# Side-chain edits in a minibinder against a DUF309 domain protein

The target was a DUF309 domain-containing protein from Verrucomicrobiota, possibly represented here by a single domain. Its binding site was mostly helical, with aromatic and aliphatic side chains lying among acidic and basic ones.

Target sequence: MTRKSSAVAALVADFEGQRMDARYLAYFHSFNQQRFYEAHDLLEDLWLPDRNGPDGAFYKGLIQLAGAFVLLQKNRLRPADRVFELAETNLRPYPDRHQSIELGGVRAIVASWRQKLQSENFTVNPLGTAAPPDLIGPDDHNAPRTRDSGG

Starting minibinder, 93 residues: SSRAEIYEKLIEQARKLLEELKRGDADESAVEDFIFDAWLAIAGGNGNAAFFDDEEEEEEEEEDDEEELEEVEERLIPILQRLKEALRRRRAQ

All structures and binding effects were computed, and experiments might show something different. Each variant was made from the running best, initially the starting design, and compared with it.

## 1. Positions 36, 44 and 52

This variant changed phenylalanine 36 to isoleucine, glycine 44 to valine and phenylalanine 52 to glutamate. On binder helix 2, Phe36 had packed against target Tyr37, His40, Gly67, Val70 and Leu71, while Gly44 grazed target Gln64 and Leu86. Phe52, in a loop, had no stable contact.

Modelled binding dropped, and the edits were discarded. Ile36 no longer reached target Gly67 or Leu71, Val44 met target Arg82 and Leu86, and Glu52 made only glancing contacts. Isoleucine may have underfilled the ring's space, although the edits were not separated.

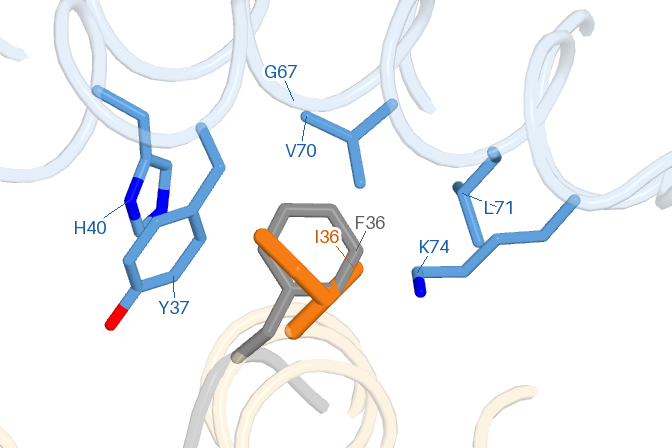
Phenylalanine 36 to isoleucine, with the old side chain in gray, the new in orange and target residues, including Tyr37, Gly67 and Leu71, in blue. Throughout, dashed lines are the polar contacts of just the one model drawn; the text follows the consensus of the predictions, so the two can differ.

## 2. Position 43

The edit was alanine 43 to leucine, in helix 2, where alanine had only brushed target Lys60 and Gln64.

The predictions indicated a gain for binding, and this variant became the running best. Leu43 packed against target Trp47, Lys60 and Ile63, and its backbone hydrogen-bonded to target Gln64. The larger side chain probably buried nonpolar surface beyond a methyl group's reach.

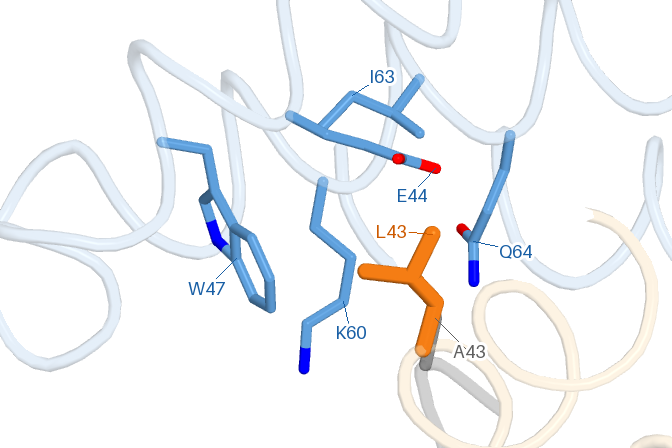
Alanine 43 to leucine, beside target Trp47, Lys60, Ile63 and Gln64.

## 3. Position 39

Tryptophan 39 to leucine was evaluated next. This helix 2 tryptophan had rested on target Glu44, Trp47 and Leu48.

The variant was predicted to bind about as strongly as the running best and was not adopted. Leu39 retained only target Glu44, suggesting that the ring's wider contacts contributed less than their extent implied.

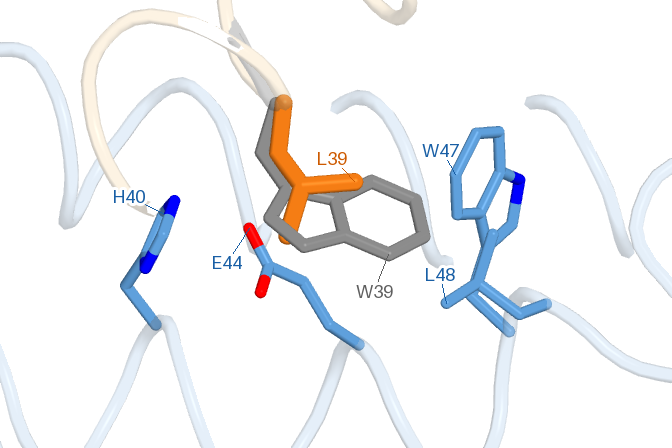
Tryptophan 39 to leucine, beside target Glu44, Trp47 and Leu48.

## 4. Positions 32, 73 and 84

The edits were glutamate 32 to leucine, glutamate 73 to tyrosine and lysine 84 to asparagine. Glu32, in helix 2, had packed against target Tyr37. In helix 4, Glu73 had no lasting contact, whereas Lys84 formed salt bridges with target Asp41, Glu44 and Asp45.

Together, these changes greatly decreased predicted affinity and were rejected. Leu32 touched target Tyr37 and Lys74, Tyr73 met target Arg51, and Asn84 hydrogen-bonded to target Tyr37. The salt bridges of position 84 disappeared, as did those of binder Arg88 to target Asp41 and Asp45. Lost charge pairing was a plausible cause, though no edit was isolated.

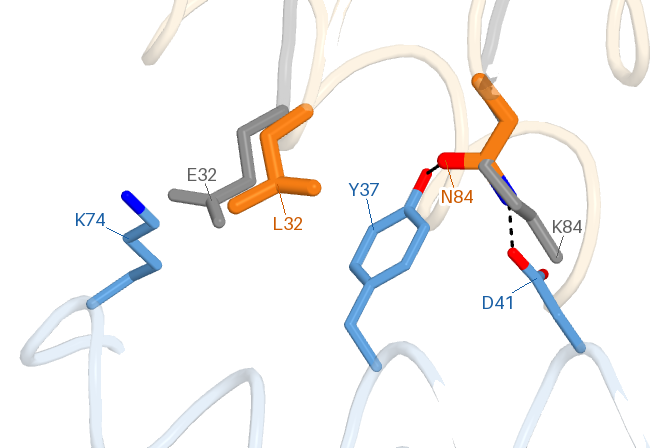
Lysine 84 to asparagine and glutamate 32 to leucine near target Tyr37, Asp41 and Lys74, with the old binder laid onto the new pose.

## 5. Position 50

This variant changed alanine 50 to serine, at a loop position without persistent target contact.

Under this edit, computed affinity held steady, and alanine was retained. Serine also found no stable partner, so its hydroxyl apparently added nothing.

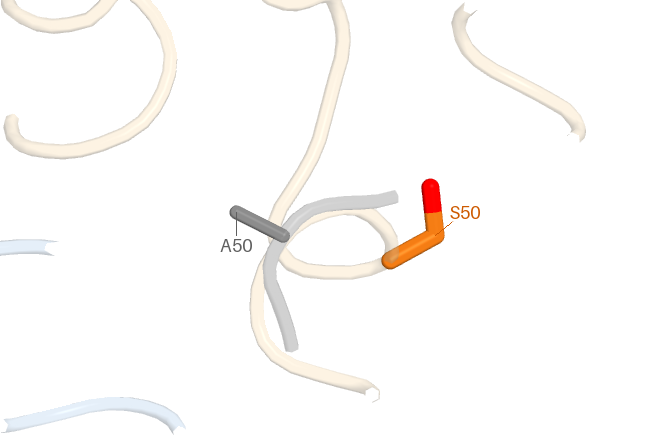
Alanine 50 to serine, with the old binder laid onto the new pose and no target residue near enough to draw.

## 6. Position 77

Isoleucine 77 to glutamate was tried in helix 4, where isoleucine had packed against target Leu48.

Binding fell in the model, and the edit was set aside. Glu77 formed a salt bridge with target Arg51, but neither it nor binder Gln81 packed against target Leu48 any longer. The ion pair probably failed to compensate for the lost nonpolar contact.

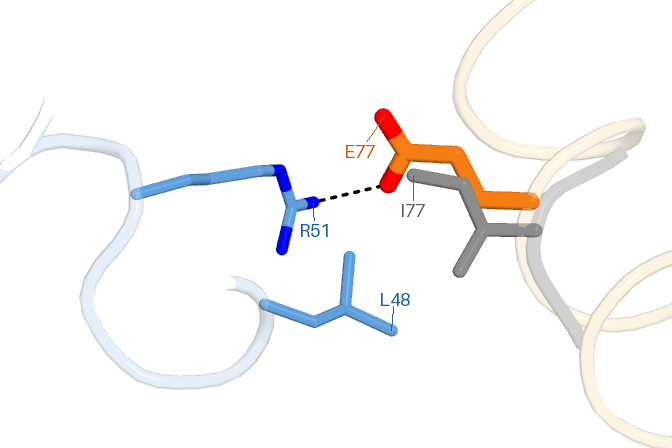
Isoleucine 77 to glutamate, beside target Leu48 and Arg51.

## 7. Positions 35, 51 and 77

This variant combined isoleucine 35 to leucine, phenylalanine 51 to tyrosine and isoleucine 77 to leucine. Ile35, in helix 2, had grazed target Tyr37, and loop residue Phe51 had grazed target Arg76. Ile77 had rested on target Leu48.

The combination amounted to a predicted gain for binding and became the running best. Leu35 remained marginal, Tyr51 packed against target Pro79 and Val83, and Leu77 reached both target Leu48 and Arg51. Binder Gln81 gained a hydrogen bond to target Asp45 and binder Phe36 reached target Lys74, while binder Leu40 left target Val83. Improved packing, or leucine's greater helix propensity than isoleucine, might have contributed, but this variant could not apportion credit.

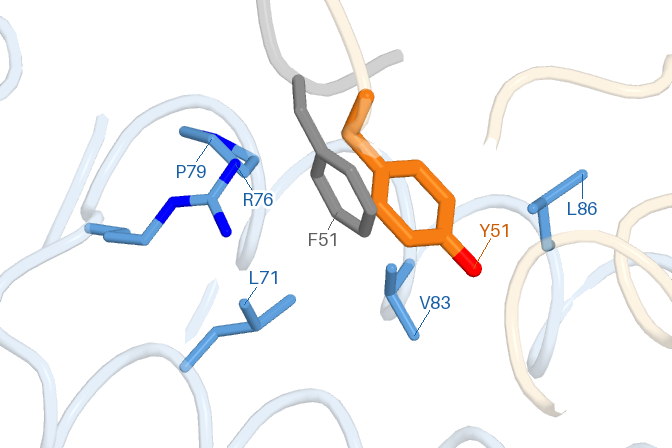
Phenylalanine 51 to tyrosine, beside target Arg76, Pro79 and Val83.

## 8. Position 56

Glutamate 56 to aspartate was evaluated in helix 3, where glutamate had no regular target partner.

The variant was expected to bind about as strongly as the running best, which stayed in place. Asp56 likewise remained off the interface. A salt bridge appeared between binder Asp53 and target Arg76, without evident benefit.

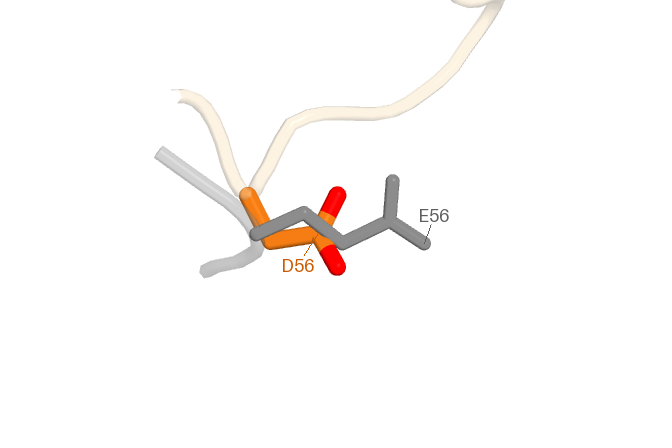
Glutamate 56 to aspartate, with the old binder laid onto the new pose and no target residue within drawing range.

## 9. Position 51

The edit, tyrosine 51 to phenylalanine, restored the original loop residue. Tyrosine had lain against target Pro79 and Val83.

The change did not appreciably alter predicted affinity, and tyrosine was kept. Phe51 merely brushed target Arg76. The tyrosine's contacts therefore seemed dispensable, pointing to Leu35, Leu77 or both as the source of variant 7's gain.

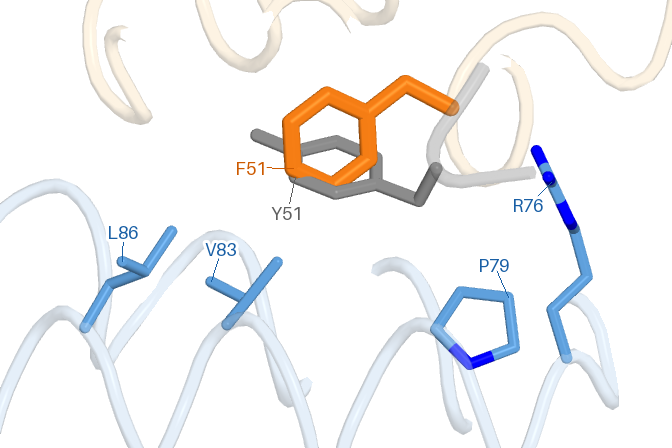
Tyrosine 51 to phenylalanine, beside target Arg76, Pro79 and Val83.

## 10. Position 57

This variant changed glutamate 57 to tryptophan, at a helix 3 position lacking sustained target contact.

Under this edit, modelled affinity stayed level, and the running best stood. Trp57 did not engage the target either, so its large ring presumably had no target surface to bury.

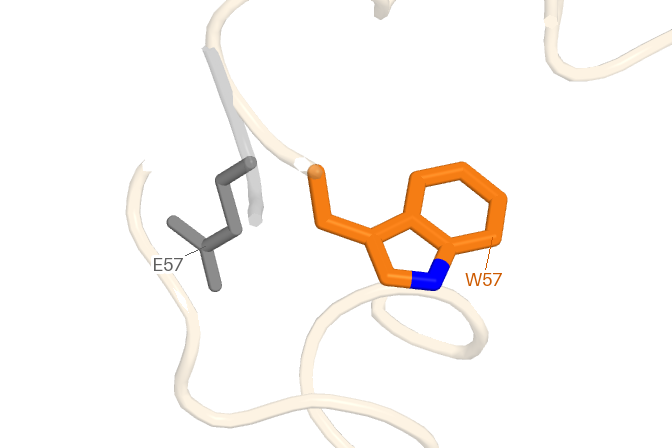
Glutamate 57 to tryptophan, with the old binder laid onto the new pose and no target residue close enough to show.

## 11. Position 33

Aspartate 33 to glutamate was tried in helix 2, where aspartate had formed a salt bridge with target Lys74.

Binding held steady according to the model, and the edit was not kept. Glu33 preserved the charge but only skimmed that lysine, suggesting that a close ion pair here was not essential.

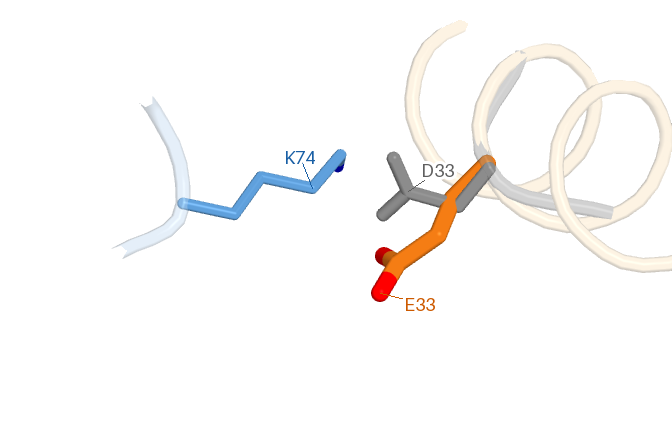
Aspartate 33 to glutamate, beside target Lys74.

## 12. Position 52

The edit was phenylalanine 52 to leucine, at a loop residue that had lightly touched target Arg82.

It appeared neutral for predicted binding and was not carried forward. Leu52 had no stable target contact, so the ring's marginal touch had probably been worth little.

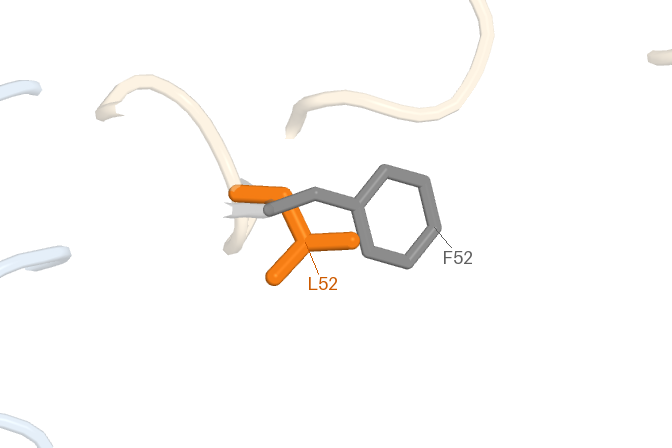
Phenylalanine 52 to leucine, with no target residue near enough to draw.

## 13. Positions 33, 35 and 44

Aspartate 33 to tryptophan, leucine 35 to glutamate and glycine 44 to tyrosine were evaluated together in helix 2. Asp33 had paired with target Lys74, Leu35 had grazed target Tyr37, and Gly44 had grazed target Gln64 and Leu86.

The variant was predicted to bind far more weakly than the running best and was discarded. The pose shifted, with Trp33 against target Lys74 and Tyr44 against target Leu86. Glu35 hydrogen-bonded to target Tyr37 but sat near target Asp41 and Glu44. Charge repulsion, crowding at the former glycine and the lost ion pair could each have contributed.

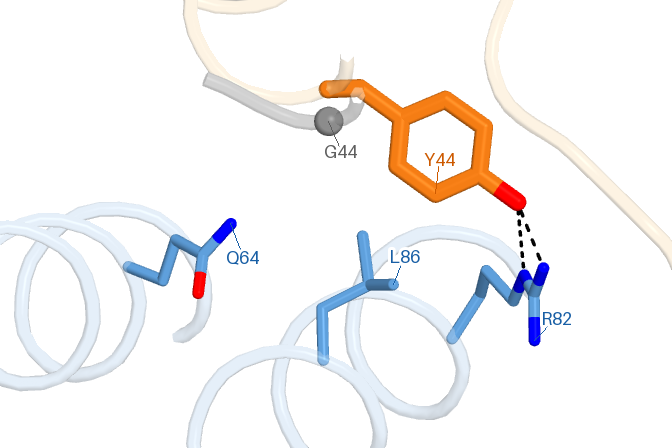
Glycine 44 to tyrosine, beside target Gln64, Arg82 and Leu86.

## 14. Position 81

This variant changed glutamine 81 to valine in helix 4. Glutamine had hydrogen-bonded to target Asp45 and packed against target Leu48.

The change left computed affinity essentially unaltered, and glutamine was retained. Val81 lost the hydrogen bond and made only slight contact with target Leu48, suggesting that both interactions were secondary.

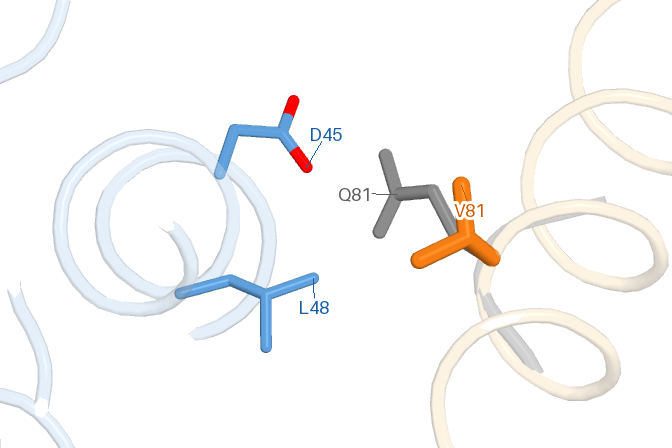
Glutamine 81 to valine, beside target Asp45 and Leu48.

## 15. Positions 33, 36 and 51

The edits were aspartate 33 to phenylalanine, phenylalanine 36 to valine and tyrosine 51 to tryptophan. Asp33 had paired with target Lys74, and Tyr51 had covered target Pro79 and Val83. Phe36 had spanned target Tyr37, His40, Gly67, Val70, Leu71 and Lys74.

Under these edits, predicted affinity fell sharply, and none was adopted. Phe33 packed against target Lys74 without a salt bridge, and Trp51 made only glancing contacts. Val36 lost target Gly67, Leu71 and Lys74. As in variant 1, a smaller, branched residue may have underfilled this site, but accompanying edits again prevented firm attribution.

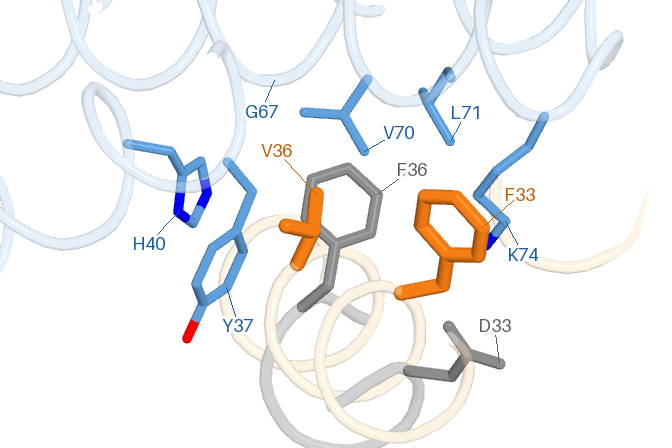
Phenylalanine 36 to valine and aspartate 33 to phenylalanine, beside target Tyr37, Gly67, Leu71 and Lys74.

## 16. Positions 32, 43 and 84

Glutamate 32 to arginine, leucine 43 to alanine and lysine 84 to glutamate were tried together. Glu32 had contacted target Tyr37 through packing and a backbone hydrogen bond. Leu43 had packed against target Trp47, Lys60, Ile63 and Gln64, and Lys84 had paired with target Asp41, Glu44 and Asp45.

Modelled binding dropped steeply, and the variant was rejected. Arg32 preserved the contacts with target Tyr37, whereas Ala43 kept only target Lys60 and the backbone bond to target Gln64. Glu84 faced the target's acidic cluster with a like charge. Repulsion probably compounded the reversal of variant 2's gain.

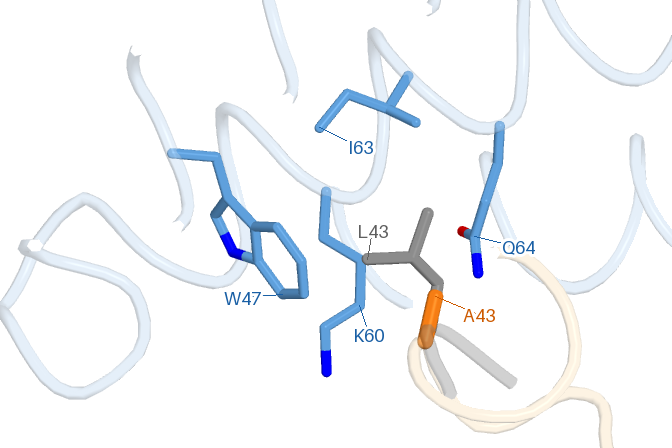
Leucine 43 to alanine, beside target Trp47, Lys60, Ile63 and Gln64.

## 17. Position 43

The edit was leucine 43 to asparagine, at the helix 2 residue nestled among target Trp47, Lys60, Ile63 and Gln64.

The predictions indicated a loss for binding, and leucine was kept. Asn43 retained target Lys60 and the backbone bond to target Gln64 but lost the remaining packing. The pose shifted, and binder Trp39 moved from target Trp47 and Leu48 toward target His40, Ile63 and Gln64. Since asparagine approaches leucine in size, this site appeared to need nonpolar character as well as bulk.

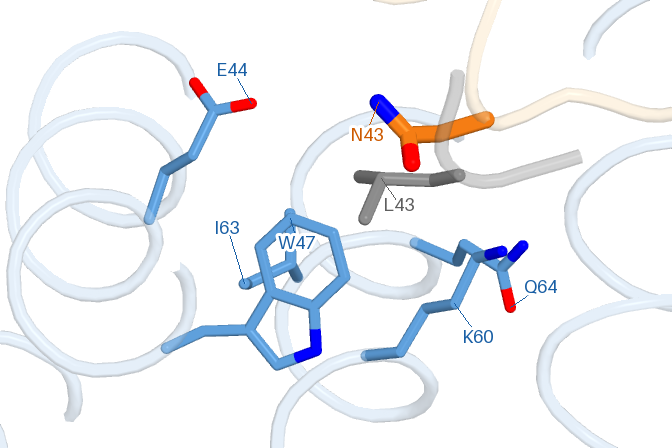
Leucine 43 to asparagine, beside target Trp47, Lys60, Ile63 and Gln64.

## The final design and the target's preferences

The best design was variant 7, carrying alanine 43 to leucine, isoleucine 35 to leucine, phenylalanine 51 to tyrosine and isoleucine 77 to leucine. It was predicted to bind far better than the starting design, with a confidently modelled interface.

Final sequence: SSRAEIYEKLIEQARKLLEELKRGDADESAVEDFLFDAWLAILGGNGNAAYFDDEEEEEEEEEDDEEELEEVEERLLPILQRLKEALRRRRAQ

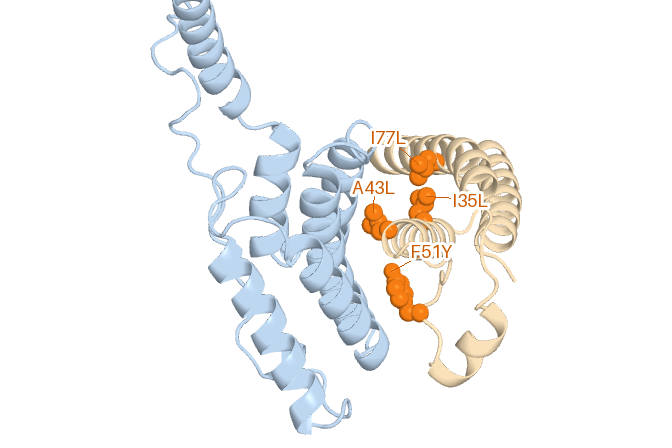
The final complex, with the target in pale blue, the binder in pale orange and side chains differing from the start as orange spheres.

The predictions most clearly favored a sizeable nonpolar residue at binder position 43, against target Trp47, Lys60 and Ile63, and an aliphatic one at position 77, against target Leu48. Evidence from combined edits also supported an aromatic ring at position 36, reaching target Gly67 and Leu71, and a positive charge at position 84, joined by binder Arg88, facing the target's acidic cluster of Asp41, Glu44 and Asp45. Binder positions 33, 39, 51 and 81 tolerated the single edits tested despite losing contacts, and edits at 50, 52, 56 and 57 made little difference on their own.

The predictions disfavored alanine or asparagine at binder position 43 and glutamate at 77, even with a new salt bridge. Less certainly, they argued against shrinking binder Phe36, enlarging binder Gly44, removing the charge of binder Lys84, or placing acids at binder positions 35 or 84, beside the target's own carboxylates.